# Changing a Minibinder Against an Archaeal OB Fold

The target was an Ssb-like OB-fold domain from a single-stranded DNA binding protein of Nitrososphaerota. Its binding site was a surface of β-strands and loops bearing aromatic and basic side chains, and the binder was a helical protein of 84 residues. All structures and effects described here came from computational prediction rather than measurement.

Target sequence: MFNRIKLSEAEIPISQVQNQRNKINTRGTLKSKGEVRNVNMRAGGTIDVCDAVLSDDSGEIKLTLWGEDIAKVKEGDTIVIKNGYTNSFKGEVSLTKGKFGEMTVNP

Starting binder sequence: DKEYEEFQVLVEEILSLLFEVKELLKKLKKADKKEKKKILKKLRKLRRRIKRYFKIAKKEGFEDFNQFLYEEADDLIDEFDELQ

In silico complex, binder last:
């Protein structure tokens, strides 16, 4: 009874996230959390960004966290993303909750 | 990497503008005539800002980074244009 997928919620395993651009529903464990960086916005001001690693039995993916979401999570947490999106930079895919999505911690 | 950070910020800023447009379009559906006029004025300003950011993305070579953002922006701009 391992590696079950909850099809009723339309969640996909993390190994499949890289194949989809938006409307991503997935969950995993926060395996690691990188350094927080304070970056300048073109619109003015600054914002914090942090790249983390989200994993399940199928694989891992980079998770980009912005602003107040950074402090909401720690290594070992269960993270659920609804309506997330991916972007790609030099072939490396990253998952983000984005403004349109939702993140739930330890549901 | 500085280029990676610039990419991350640009995508996040575009997404934030698209989110604001989407929220204003929701309000427009429920707005009376007076409030609708105010919302349309804000939407026109946001459309110009979004177009400018996509020009920046193209100039810096980030244009193929996320087809979703282009499709979402086109859909929202088309919806706005139909309401004018």
């Amino acid at each position: 009874m391992f590696n079950r997928i909850k099809l009723s919620e339309a969640e996909i395993p993390i190994s499949q996230v890289q194949n989809q651009r938006n409307k991503i529903n997935t969950r995993g464990t926060l395996k690691s959390k990188g350094e927080v960086r304070n970056v300048n916005m073109r619109a003015g001001g600054t914002i914090d960004v942090c790249d983390a690693v989200l994993s399940d039995d199928s694989g891992e993916i980079k998770l980009t966290l912005w602003g107040e979401d950074i402090a909401k999570v720690k290594e070992g947490d269960t993270i659920v993303i609804k309506n997330g999106y991916t972007n790609s930079f030099k072939g490396e895919v990253s998952l983000t909750k984005g403004k349109f999505g939702e993140m739930t911690v330890n549901p | 990497d500085k280029e990676y950070e610039e990419f991350q910020v640009l995508v996040e800023e575009i997404l934030s503008l698209l989110f604001e447009v989407k929220e204003l379009l929701k309000k427009l559906k429920k707005a009376d005539k007076k409030e609708k006029k105010k919302i349309l004025k804000k939407l026109r300003k946001l459309r110009r800002r979004i177009k400018r950011y996509f020009k920046i993305a193209k100039k810096e070579g980030f244009e193929d980074f996320n087809q979703f953002l282009y499709e979402e922006a086109d859909d929202l701009i088309d919806e706005f244009d139909e309401l004018q």

Each mutant was made from, and compared with, the working design, meaning the best one found up to that point.

## Mutant 1: E13L

E13, in binder helix 1, lay against target M41 and R42 and hydrogen-bonded to the backbone of R42 and A43. The change E13L was predicted to be harmful. Leucine only grazed A43, and its side chain cannot form hydrogen bonds, so the likely cost was the grip on this target loop. Binder Y4 also traded its bonds to target D51 and K62 for one to S94.

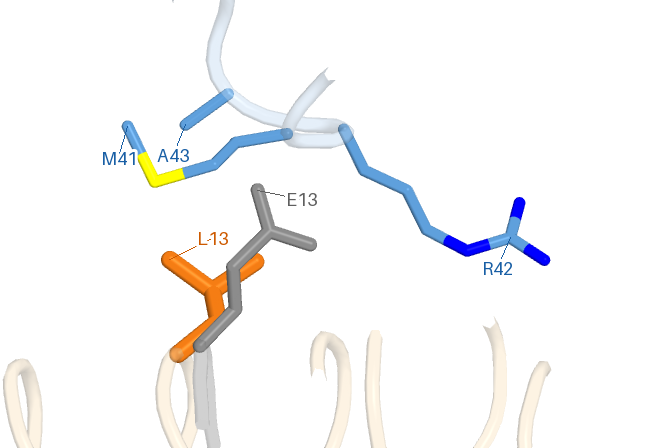
E13L beside target M41, R42 and A43, with the old side chain gray, the new one orange and target residues blue. Only one of the repeated predictions is pictured each time, with dashes for its possible hydrogen bonds; the discussion ignores those that don't recur across predictions.

## Mutant 2: F7Y and F68Y

Binder F7, in helix 1, rested on target N87 and F89, while F68, in helix 3, met target N22 and Y85. Replacing both with tyrosine was predicted to be neutral. Y7 kept both partners and Y68 kept only N22. Binder Y4 switched partners as in mutant 1, suggesting that this switch alone cost little.

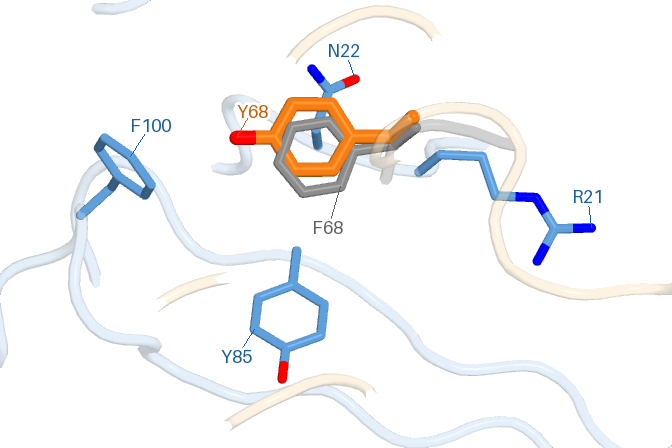
F68Y with target R21, N22, Y85 and F100.

## Mutant 3: E3D and E13K

In helix 1, binder E3 touched target F89 and formed a salt bridge with K90, and E13 held the target's R42 loop. Together, E3D and E13K were predicted to be severely damaging. The shorter D3 scarcely reached its partners, and K13 merely brushed A43. Lysine also brought positive charge toward target R42, although the two changes' shares of the damage could not be separated.

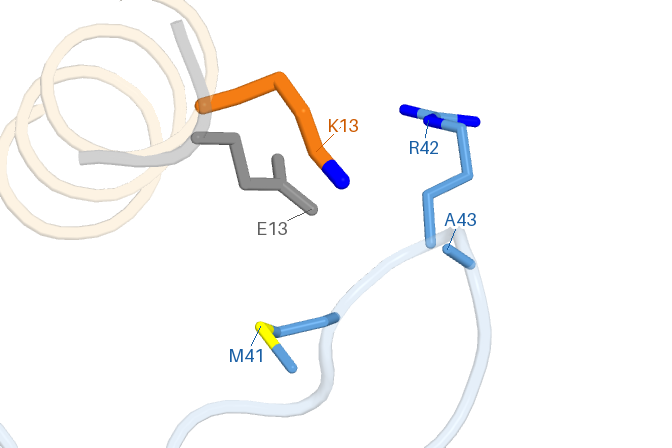
E13K with target M41, R42 and A43.

## Mutant 4: F19W

Binder F19, farther along helix 1, leaned on target loop residues K99 and F100. F19W was predicted to be tolerated. Tryptophan touched the same pair, so the larger ring apparently found nothing more to cover.

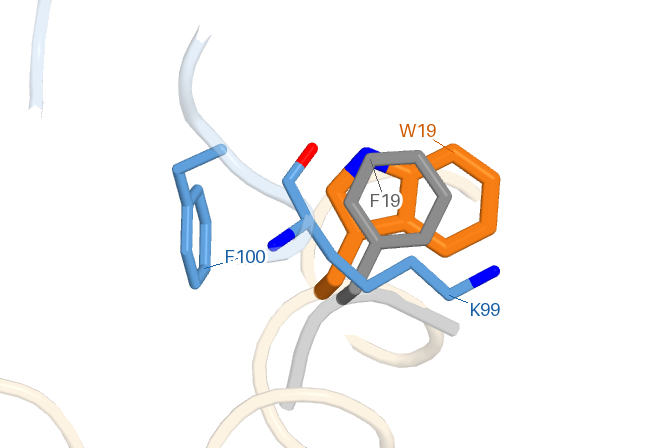
F19W with target K99 and F100.

## Mutant 5: Q8L and E13Y

Binder Q8, in helix 1, hydrogen-bonded to target R37 and D51 and touched W66; E13 bonded to the target's loop backbone. Combining Q8L with E13Y was predicted to diminish binding. L8 retained only W66, and Y13 only A43. Both positions had lost their hydrogen bonds, and either loss could have contributed.

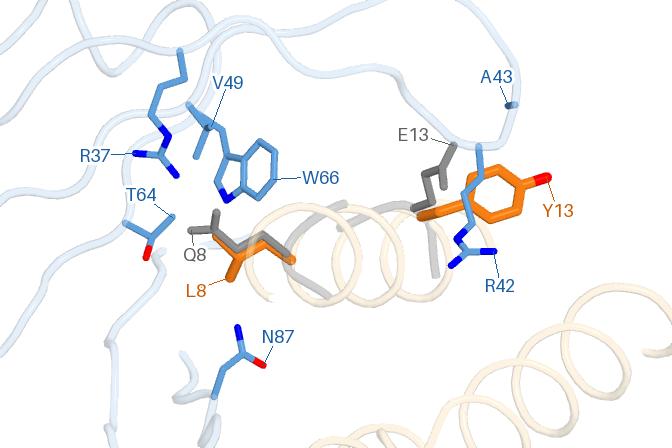
Q8L and E13Y with target R37, R42, A43, V49, T64, W66 and N87.

## Mutant 6: L15K and K22H

On helix 1, binder L15 contacted target Y85, G98, K99 and F100, and K22 touched F100. The pair L15K and K22H was predicted to be harmless. H22 stayed on F100, while K15 kept only Y85. Leucine's wider packing therefore seemed dispensable.

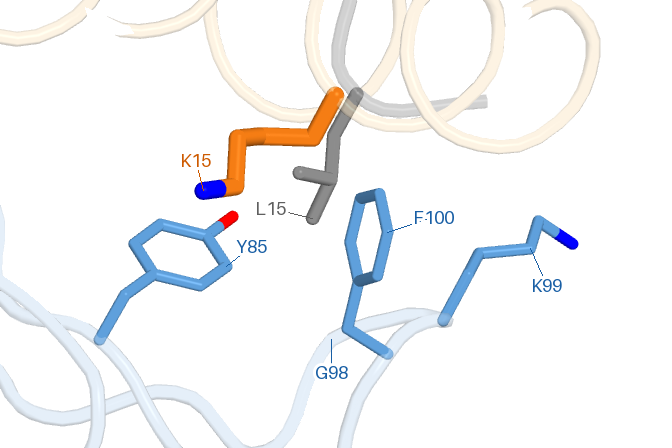
L15K with target Y85, G98, K99 and F100.

## Mutant 7: F19K

F19K put a flexible, charged side chain in place of the binder ring lying on target K99 and F100. The predicted effect was neutral. Lysine still lay along both residues and added a hydrogen bond to the K99 backbone. Its methylene groups probably stood in for the ring.

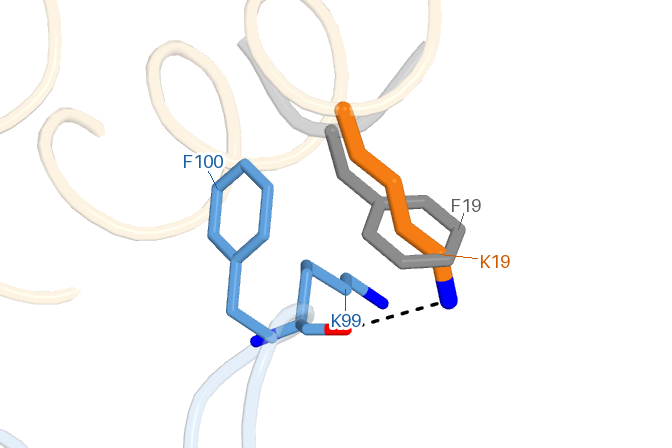
F19K with target K99 and F100.

## Mutant 8: E12F and E72L

Binder E12, in helix 1, rested on target W66, and E72, in helix 3, made only glancing contact with target F100. E12F with E72L was predicted to boost binding, and this mutant became the working design. F12 reached M41, I47 and K99 as well as W66, while L72 settled against F100. Both changes replaced a carboxylate with a nonpolar group beside hydrophobic target surface, a plausible source of the gain, but neither was tested alone.

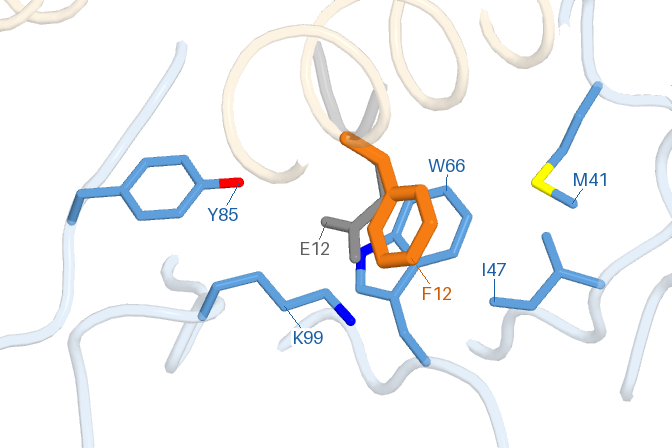
E12F with target M41, I47, W66, Y85 and K99.

## Mutant 9: F65D

F65, in a binder loop, only skimmed target S88. F65D was predicted to be tolerated. Aspartate made closer contact with S88 but gained no hydrogen bond or salt bridge, consistent with a peripheral position.

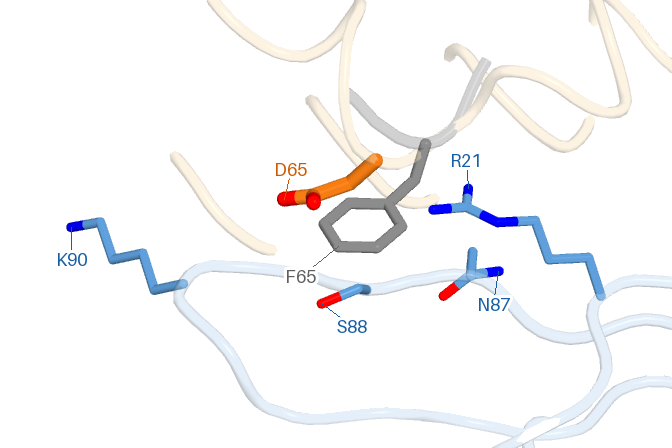
F65D with target R21, N87, S88 and K90.

## Mutant 10: R49L and F62M

Binder R49, in helix 2, grazed target A43, and loop residue F62 lay on target F89. Making R49L and F62M together was predicted to leave binding about the same. Neither new side chain held a lasting target contact, which suggested that the old contacts had contributed little.

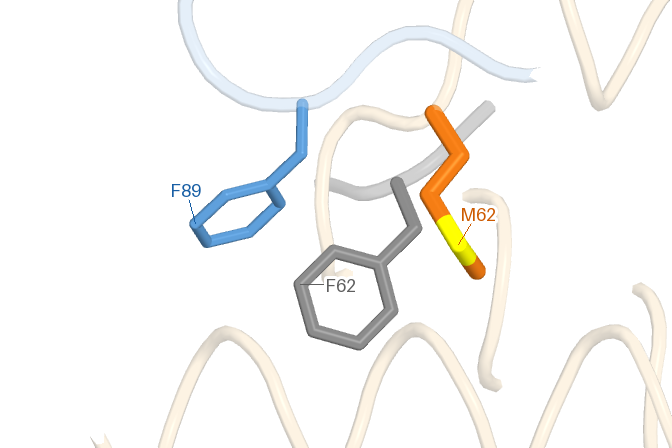
F62M with target F89.

## Mutant 11: F12Y

F12Y added a hydroxyl to the binder ring that touched target M41, I47, W66 and K99. This change was predicted to be harmless. Tyrosine lost K99 but kept the three hydrophobic partners, so either ring appeared to suit the patch.

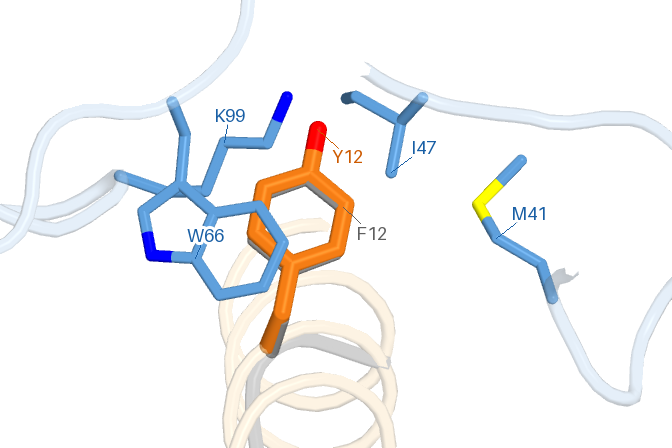
F12Y with target M41, I47, W66 and K99.

## Mutant 12: Y4K and Q8W

In helix 1, binder Y4 hydrogen-bonded to target D51 and K62 and lay against D51 and F89, while Q8 bonded to R37 and D51 and touched W66. Y4K with Q8W was predicted to be deleterious. K4 kept F89 and gained a salt bridge to target E92, but sat near the like-charged K62. W8 spread across W66, N87, S88 and S94. The added contacts apparently failed to offset the repulsion, the lost hydrogen bonds, or both.

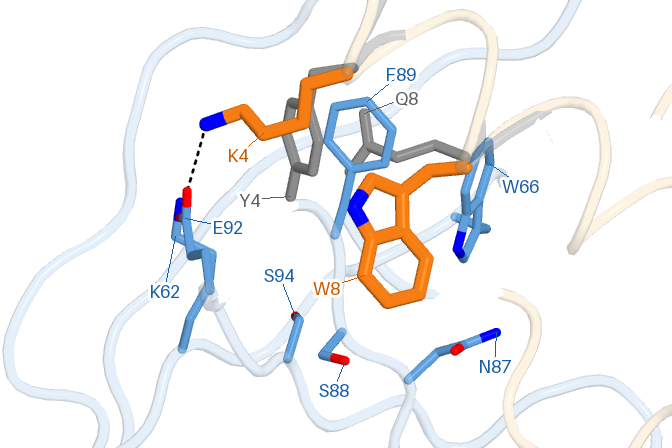
Q8W and Y4K with target K62, W66, N87, S88, F89, E92 and S94.

## Mutant 13: Q8N and V11F

Q8N shortened the binder side chain bonded to target R37 and D51, and V11F enlarged a helix 1 residue touching target Y85. The combination was predicted to be neutral. N8 kept only W66, and F11 met N87 and T96 instead of Y85. Either the glutamine's hydrogen bonds were dispensable or the new ring compensated for them.

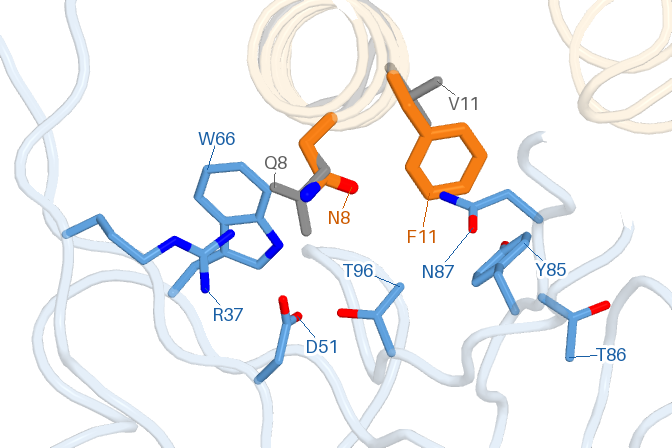
Q8N and V11F with target R37, D51, W66, Y85, T86, N87 and T96.

## Mutant 14: I56V

Binder I56, in helix 2, pressed against target R42. Trimming it with I56V was predicted to be tolerated. Valine hardly reached the arginine, implying that this packing was a minor contribution.

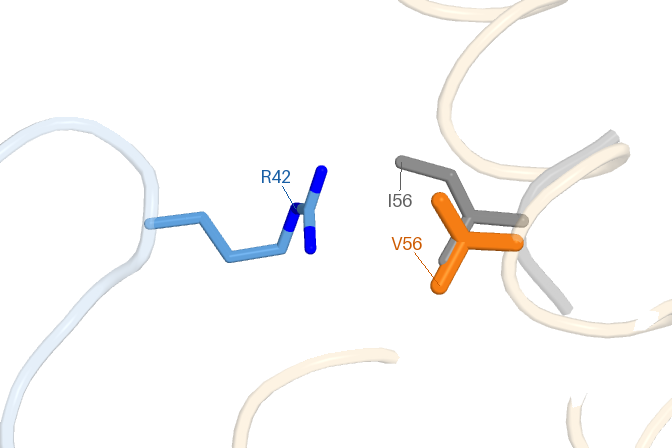
I56V with target R42.

## Mutant 15: E5D and E13L

Binder E5, in helix 1, touched target R37 and V39 and formed a salt bridge with R37; E13 still held the target's R42 loop. E5D with E13L was predicted to diminish binding. D5 preserved its contacts, whereas L13 touched only M41 and lacked the backbone hydrogen bonds. Since E13L alone had been predicted to be harmful, it was the likelier cause.

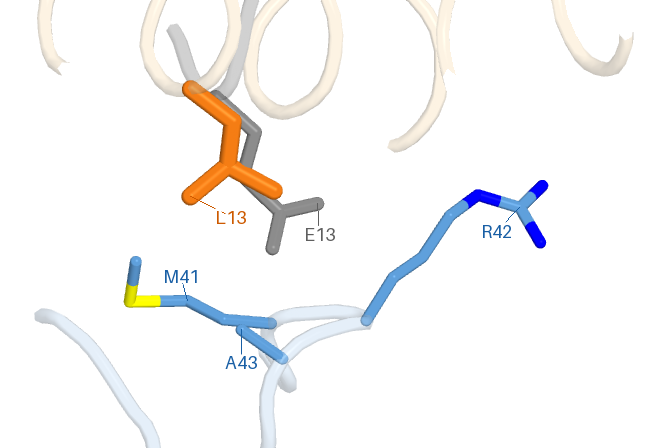
E13L with target M41, R42 and A43.

## Mutant 16: L15D

In the working design, binder L15 lay against target Y85, G98 and F100. L15D was predicted to be strongly beneficial, and this mutant became the working design. Aspartate touched Y85, G98 and K99 and hydrogen-bonded to Y85 and the K99 backbone. Elsewhere, binder N66 gained a hydrogen bond to target N87, Q67 met R21, and L69 met Y85. A short hydrogen-bond acceptor probably suited this spot in a way that neither leucine nor the lysine of mutant 6 could.

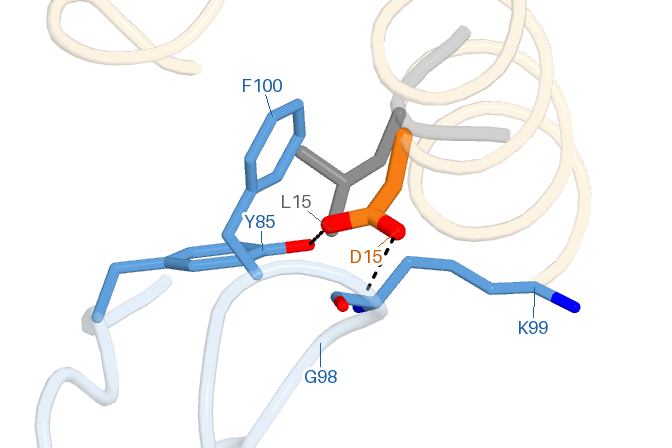
L15D with target Y85, G98, K99 and F100.

## The resulting design

Mutant 16, carrying E12F, L15D and E72L, was the best overall. It was predicted to bind far better than the starting design, with a confidently modelled interface.

Final binder sequence: DKEYEEFQVLVFEIDSLLFEVKELLKKLKKADKKEKKKILKKLRKLRRRIKRYFKIAKKEGFEDFNQFLYELADDLIDEFDELQ

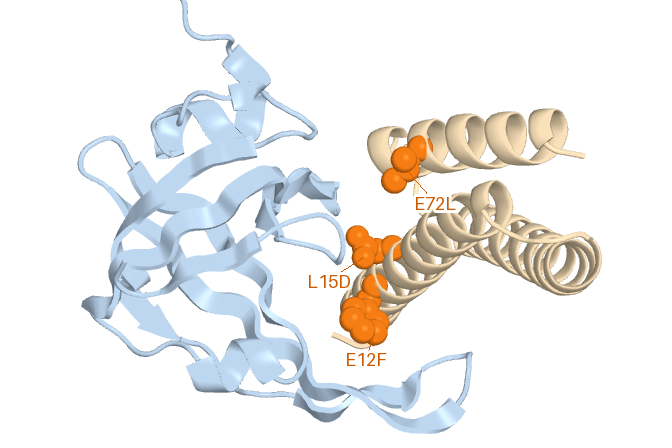
The whole final complex, with the target pale blue, the binder pale orange and side chains that differ from the start as orange spheres.

## What the predictions favored

Helix 1 carried most of the interface, and the clearest preferences were for two acidic residues placed to hydrogen-bond with target loop backbone. Binder D15 engaged target K99 and Y85, and E13 engaged R42 and A43. Every mutant replacing E13, whether with leucine, lysine or tyrosine, was predicted to bind less well.

The predictions also favored, as a pair, an aromatic ring at binder position 12 over target M41, I47 and W66, and leucine at 72 against target F100. Phenylalanine and tyrosine served about equally at 12, while binder positions 19, 56 and 65 accepted the replacements tried.

Other preferences rested on combined changes and were less certain. They favored keeping binder E3 long enough to reach target K90, and keeping Y4 and a polar residue at 8 near target D51. The features to avoid were lysine near target R42 or K62, and leucine or tryptophan at binder position 8.